A minibinder for ribosomal RNA small subunit methyltransferase G

The binder covered a surface of ribosomal RNA small subunit methyltransferase G from Bacillota that is made mostly of loops, with prolines and leucines lying among charged side chains. All structures and binding effects here were computed, and experiments would be needed to confirm them.

Target sequence: MELLENSLREMEIPIELDETARRRLETYAALLVEWNRKMNLTAIVEPEAVAVKHFADSAALFKYVELLPAARVIDVGTGAGFPGLVVKILRPDIRLTLLDSLQKRLRFLEAVCEAIGLPAQLVHARAEEAGRQEAHREGYDLATARAVARLPLLSEYCLPFVKQGGCFCALKGPDGQAESAEAGRAVQALGGGQTQVFSYTLPGGDGRTVIRIEKRTQTPTKYPRNPAQIAKNPWTECSSKGKGREI

Starting binder sequence: MSREDYLREFKREIRRIMRQGRGFTRRQVALIAMTKVYRRYPSDEILEDFRDIAKMVDSEEIRRRFFED

Computed backbone of the complex, before any changes:
Amino acid sequence: MELLENSLREMEIPIELDETARRRLETYAALLVEWNRKMNLTAIVEPEAVAVKHFADSAALFKYVELLPAARVIDVGTGAGFPGLVVKILRPDIRLTLLDSLQKRLRFLEAVCEAIGLPAQLVHARAEEAGRQEAHREGYDLATARAVARLPLLSEYCLPFVKQGGCFCALKGPDGQAESAEAGRAVQALGGGQTQVFSYTLPGGDGRTVIRIEKRTQTPTKYPRNPAQIAKNPWTECSSKGKGREI
Amino acid sequence: MSREDYLREFKREIRRIMRQGRGFTRRQVALIAMTKVYRRYPSDEILEDFRDIAKMVDSEEIRRRFFED
């Protein structure tokens, strides 16, 4: 955790890493390694790589979003819990929902939440299903996603969760500016407004991007579409580079 | 919790955070401290103060409100 503290300082991330958060992140990292032996949760299990490429990278959100106390946050396609569970550990006051379509990932996250003594709502559903439910639709201050899906599609999965005046933040590699340029029509159609692209470098040199999309208006009720409808009439090119898992 | 108790808790948290040597701005320290106090003592007053501080560009007002002895 000393590397994580140094990374947060180097990156100028405006978040406290107190002793409780430090212990919780250590427990999370240990459980990640343990469960990854039985499941393929992540390719990144070395302690220093976890600290930088998972924890510090997830915490970069705090440079670009100011969350009210008790803000409602949903992490869409959360996987091993990045960025959502890191955000919750660093800001325990938020009301976190972790959404994933794979039950085994949610069982891992349940074990982590129990071990660190923090609550999160675990939702086993596809993003397009949950995004139509009144309990979730347009009820969140922030939606996050760290996924390989291109931004137009990712926006369709995530913007329906965001309340007017909230935002969607996509965590991307170095190509986020180009992805943002592709997404204008989708973002506008989905009720998004201003889109901002923030670039940063992790310790060790990896380039990263946070794309922040303001939710200006309500998402039309036809969105999110089911997968067949999306495939039939996609926002952009149908081919994807570096296939990602679906949300 | 009275306004005076609340401000006392904020000033305590502000001092604790500043001792970490992280180089946070006064605005950042105030927002971090409010979040910590909110978790212990939830209130609408803290939410309104957070919104006000988040909008402030006037560092003198922040200093006067939260950093005066």

In the starting model, the binder's first helix and following loop met the target stretch from L8 to E16. Its second helix reached target P14, E16, D18, E66, P69 and R91 to D93, while its third lay against target L67 to P69. Each mutant was made from the running best, initially this design, and compared with it. Substitutions always refer to the binder.

Engineered into the running best, I32->F was predicted to preserve binding. On the second helix, isoleucine had only grazed target P14 and E16, whereas the larger ring packed against target P14 and I15. Binder R22 lost two backbone hydrogen bonds and binder K36 its salt bridge to target D18, which may have offset that packing. The substitution was not kept.

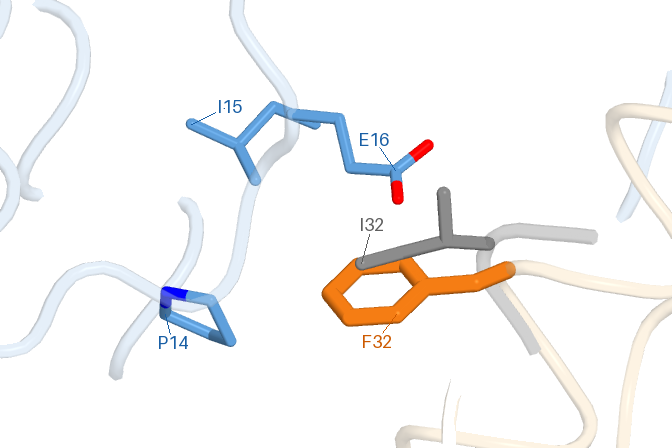
I32->F beside target P14, I15 and E16, with the old side chain gray, the new one orange and target residues blue. Throughout, dashed lines are the polar contacts of just the one model drawn; the text goes by what most predictions agree on, which may be fewer bonds.

In the R22->H mutant, predicted recognition of the target was intact. This loop arginine had hydrogen-bonded to the backbone of target L8, I13 and I15, while histidine merely brushed target E16. The arginine had also sat near the like-charged target R9, so relief of repulsion may have balanced the lost bonds. The running best was unchanged.

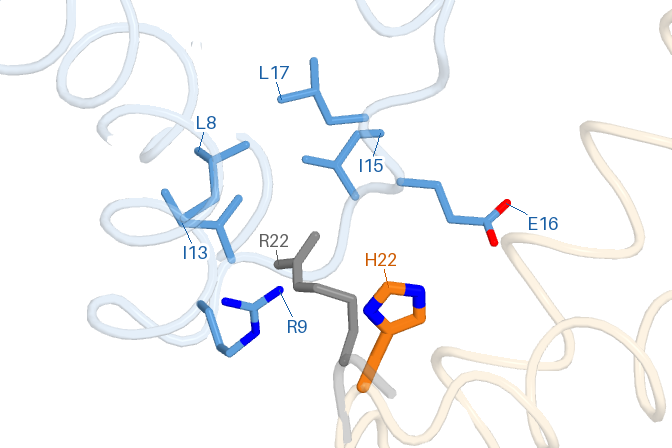
R22->H with target L8, R9, I13, I15, E16 and L17.

The consequence of combining R22->M, F24->Y and R27->L was weaker predicted binding. The binder shifted on the target, and its M22 found no lasting contact. In the same loop, Y24 rested on target P14 as phenylalanine had. On the second helix, L27 touched target E66 but could not replace arginine's salt bridge. That loss was a plausible cause, though the three effects could not be separated.

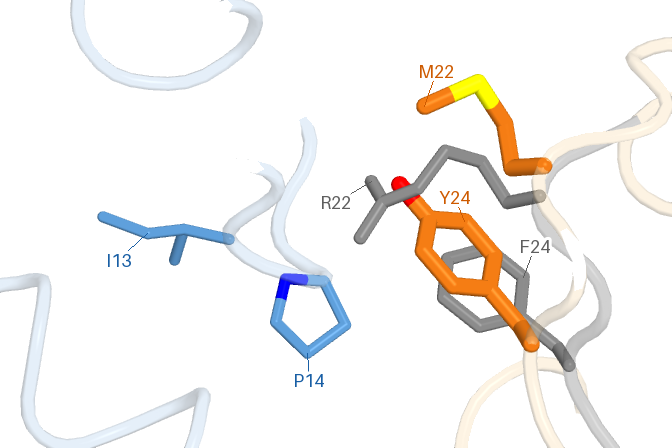
R22->M and F24->Y near target I13 and P14, with the old binder laid onto the new pose.

Swapping in R27->D left a much weaker binder in the prediction. The model no longer placed it reliably on the target, so new contacts could not be read. Arginine had paired with target E66, and an aspartate there probably turned attraction into repulsion.

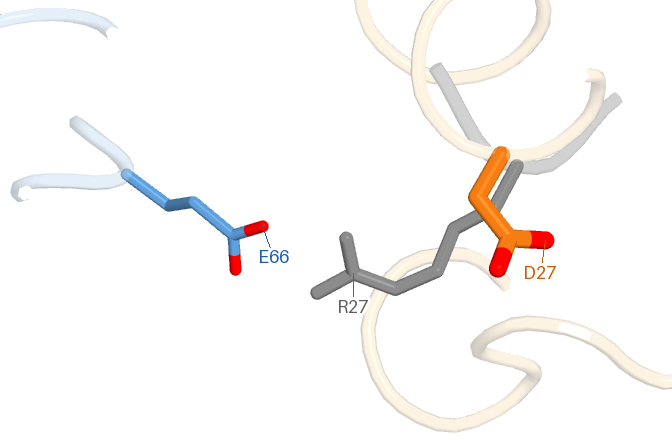
R27->D near target E66, with the mutant laid onto the earlier design's pose.

Introduced into the running best, Q28->V tightened predicted binding. Both side chains packed on target P14 from the second helix, and nonpolar valine may suit the proline ring. Binder R27, L31 and I32 gained packing on target E66, L68 and E16, respectively, although binder F50 lost target L67 and L68, and binder R22 lost a backbone hydrogen bond. The benefit may have come from this resettling as much as from valine itself. This mutant became the running best.

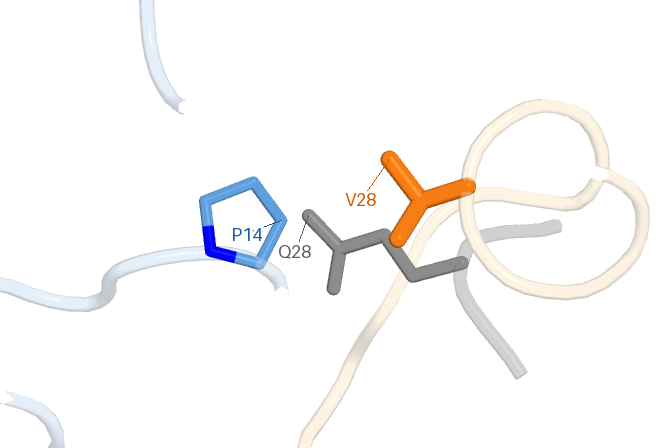
Q28->V beside target P14.

In the R16->K mutant, modelled recognition was poorer. The arginine, on the first helix, had formed a salt bridge with target E16. Lysine kept the charge but made no stable contact, and binder Q20 lost its hydrogen bond to the same glutamate. Arginine's longer reach and forked, hydrogen-bonding tip seemed to matter, and it was retained.

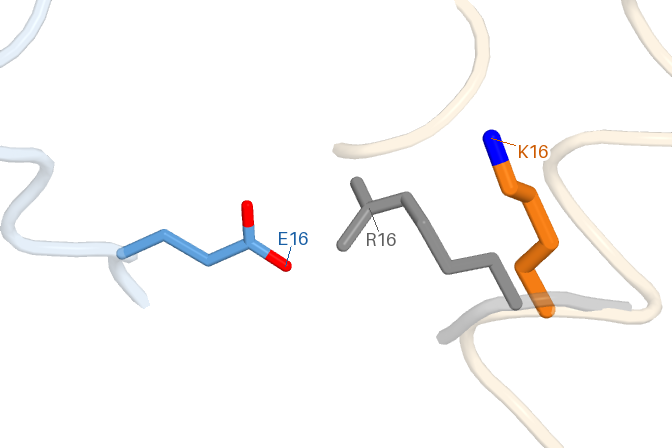
R16->K beside target E16.

Together, R16->Q, V28->D and Y38->V greatly weakened predicted binding. Neutral glutamine gave up the salt bridge to target E16, and aspartate put a charge against the nonpolar target P14. On the second helix, tyrosine had covered target P69, A70 and D93, none of which the short valine held. Any of these could have contributed, and none was kept.

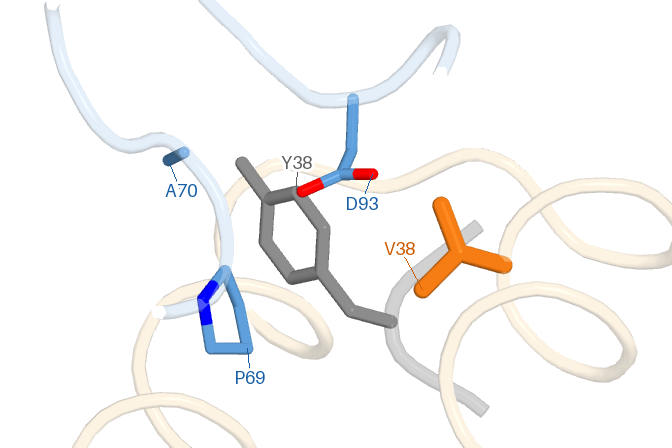
Y38->V with target P69, A70 and D93.

Swapping in R22->D, V28->W and M34->L was predicted to leave a far weaker binder. No dependable binding position emerged. Beforehand, binder R22 had bonded to the backbone of target I15, V28 had touched target P14, and M34, on the second helix, had lain on target P69. Tryptophan may have been too bulky, but no substitution was tested alone.

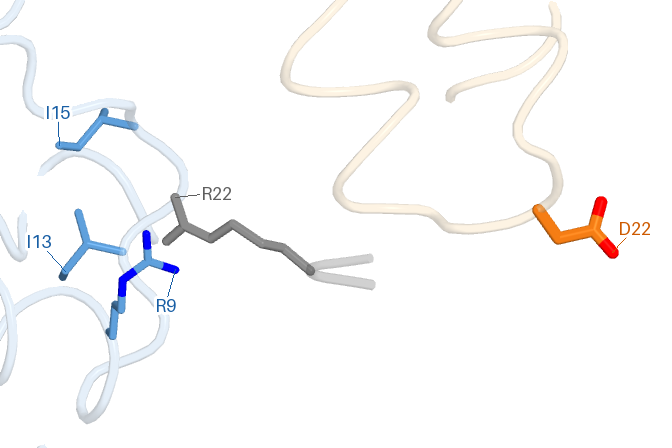
R22->D near target R9, I13 and I15, with the mutant laid onto the earlier design's pose.

Built into the running best, R22->Y, I32->K and F50->V sharply loosened predicted binding. The placement of the binder became uncertain. The substitutions removed the arginine that bonded to target I15, put a charge where isoleucine had packed on target E16, and shrank a third-helix residue that only skimmed target P69. Those earlier contacts did not single out a cause.

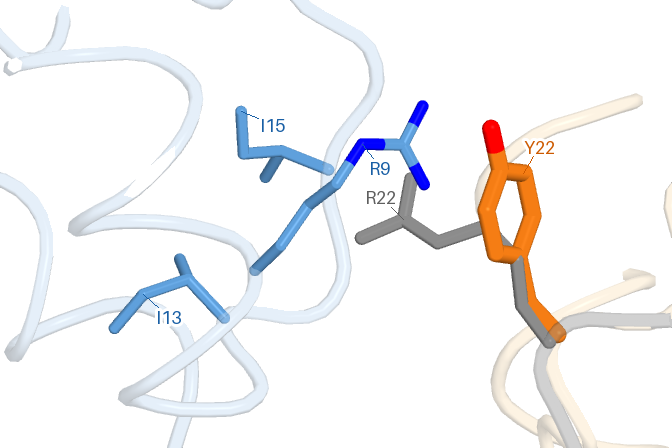
R22->Y near target R9, I13 and I15, with the mutant laid onto the earlier design's pose.

In the mutant carrying V28->Q, L31->R and M56->R, computed recognition was about the same. Glutamine still touched target P14, and position 56, on the third helix, stayed off the target. On the second helix, R31 exchanged leucine's packing on target L68 for a salt bridge to target E66 and a hydrogen bond to the backbone of target L67. It also neared the positive target R91, while binder M34 and Y38 lost target P69. Gains and losses apparently cancelled, and the running best stood.

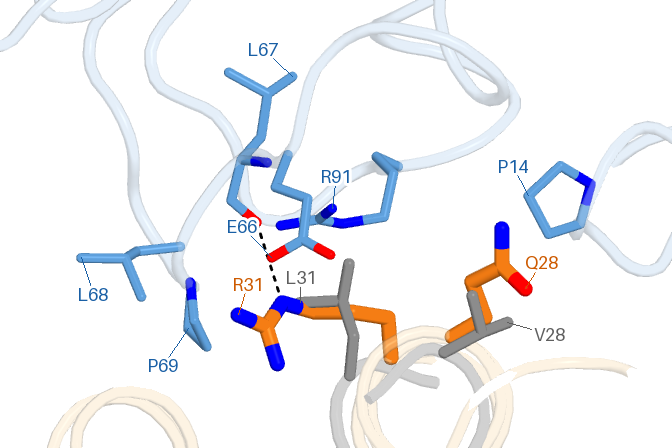
L31->R and V28->Q with target P14, E66, L67, L68, P69 and R91.

The predicted consequence of R22->Y, Y38->L and R39->Y was greatly weakened binding. The model settled on no trustworthy arrangement. In the running best, binder R39 on the second helix had paired with target D18 and packed on target P92, next to the patch covered by binder Y38. Losing both that charge and the ring at 38 may have undermined this region, though the loop substitution could also have contributed.

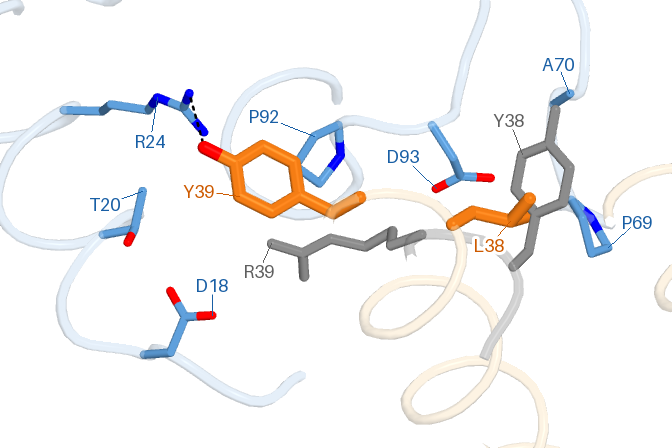
R39->Y and Y38->L with target D18, T20, R24, P69, A70, P92 and D93.

Swapping in F24->I, R27->M and Y38->K gave a much poorer binder in the model. Its position on the target could not be assigned with confidence. The substitutions removed aromatic rings from target P14 and P69 along with the charge facing target E66, so the damage may have been shared.

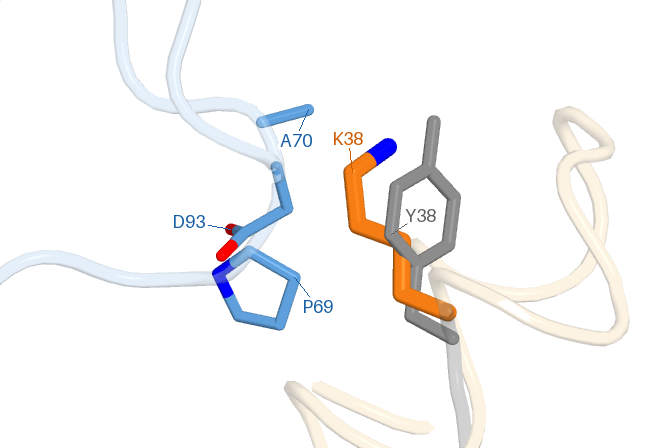
Y38->K near target P69, A70 and D93, with the mutant laid onto the earlier design's pose.

Engineered into the running best, R16->E severely loosened predicted binding. The salt bridge to target E16 disappeared, as did the hydrogen bond from binder Q20, and the new glutamate held no contact. The loss exceeded that with lysine, consistent with repulsion between two acids adding to the missing bridge.

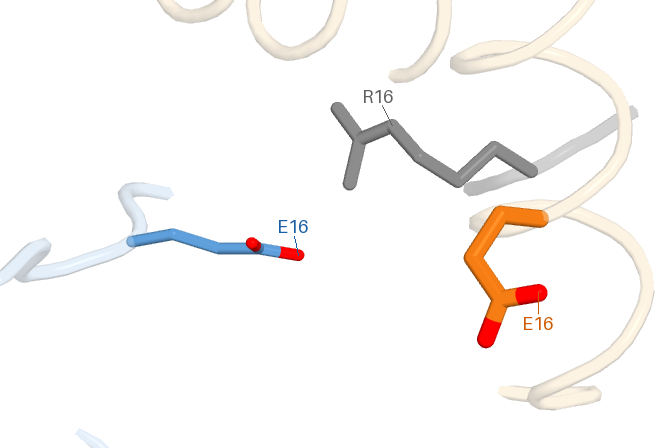
Binder R16->E beside target E16.

In the T25->S mutant, recognition was predicted to be intact. Neither side chain at this loop position made a persistent contact with the target, so removing a methyl group presumably mattered little. Threonine was retained.

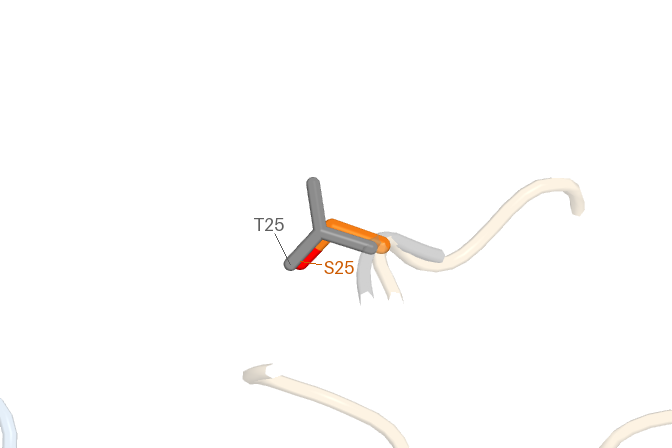
T25->S, with no target residue close enough to be drawn.

The consequence of I32->V was weaker computed binding. Isoleucine had packed on target E16, whereas valine touched target P14 instead. Since the larger phenylalanine had been tolerated in the starting design, this position may need at least isoleucine's reach. The running best stayed as it was.

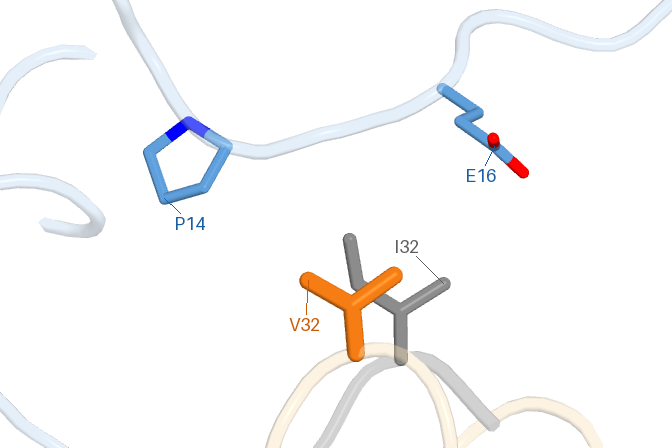
I32->V beside target P14 and E16.

Swapping in I17->V, V28->Q and M56->K left a stronger predicted binder. Position 17, on the first helix, only grazed target E16 before and after, position 28 stayed on target P14, and position 56 remained out of contact. The binder shifted, bringing its L31 onto target P69, I32 onto target P14 and M34 onto target D93. Binder L31 left target L68, and binder Y38 left target P69 and A70. The substituted residues' own contacts did not explain the gain, and none could be credited alone. All three were carried forward.

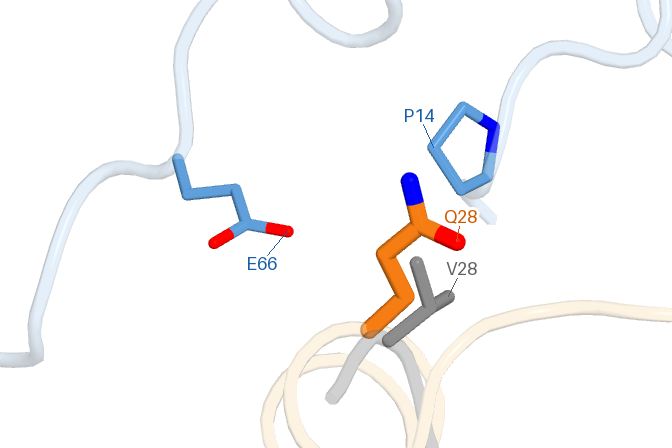
V28->Q with target P14 and E66.

That mutant was the best design overall, with a confidently modelled interface and far better predicted binding than the start. Because position 28 had returned to glutamine, it differed from the starting design only by I17->V and M56->K.

Final binder sequence: MSREDYLREFKREIRRVMRQGRGFTRRQVALIAMTKVYRRYPSDEILEDFRDIAKKVDSEEIRRRFFED

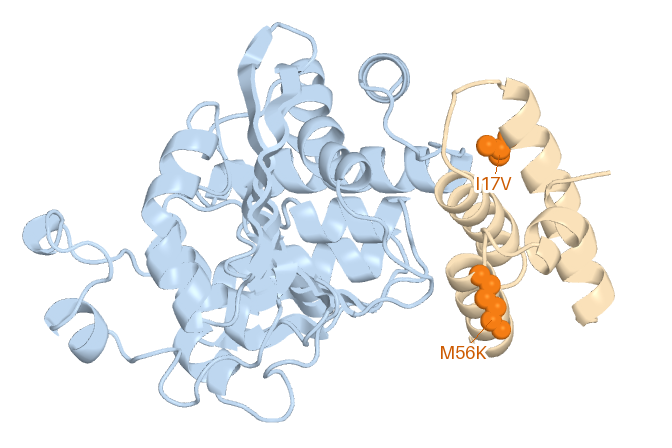
The final complex, with the target pale blue, the binder pale orange and side chains that differ from the start as orange spheres.

The predictions favored a binder that paired arginines with the target's acids and covered its loop prolines with largely nonpolar side chains. The clearest preferences were binder R16 against target E16 and binder R27 against target E66. Binder R39 paired with target D18, but was never varied alone. Around target P14, the favored arrangement was F24, valine or glutamine at 28, and isoleucine or the larger phenylalanine at 32. Binder L31, M34, F50 and R51 packed on target P69, and binder Y38 covered target P92 and D93. Every mutant lacking that tyrosine fared far worse, though each carried other substitutions too. Binder positions 22 and 25 tolerated histidine and serine, respectively. The predictions argued most directly against acids at binder positions 16 and 27, lysine at 16, and valine at 32.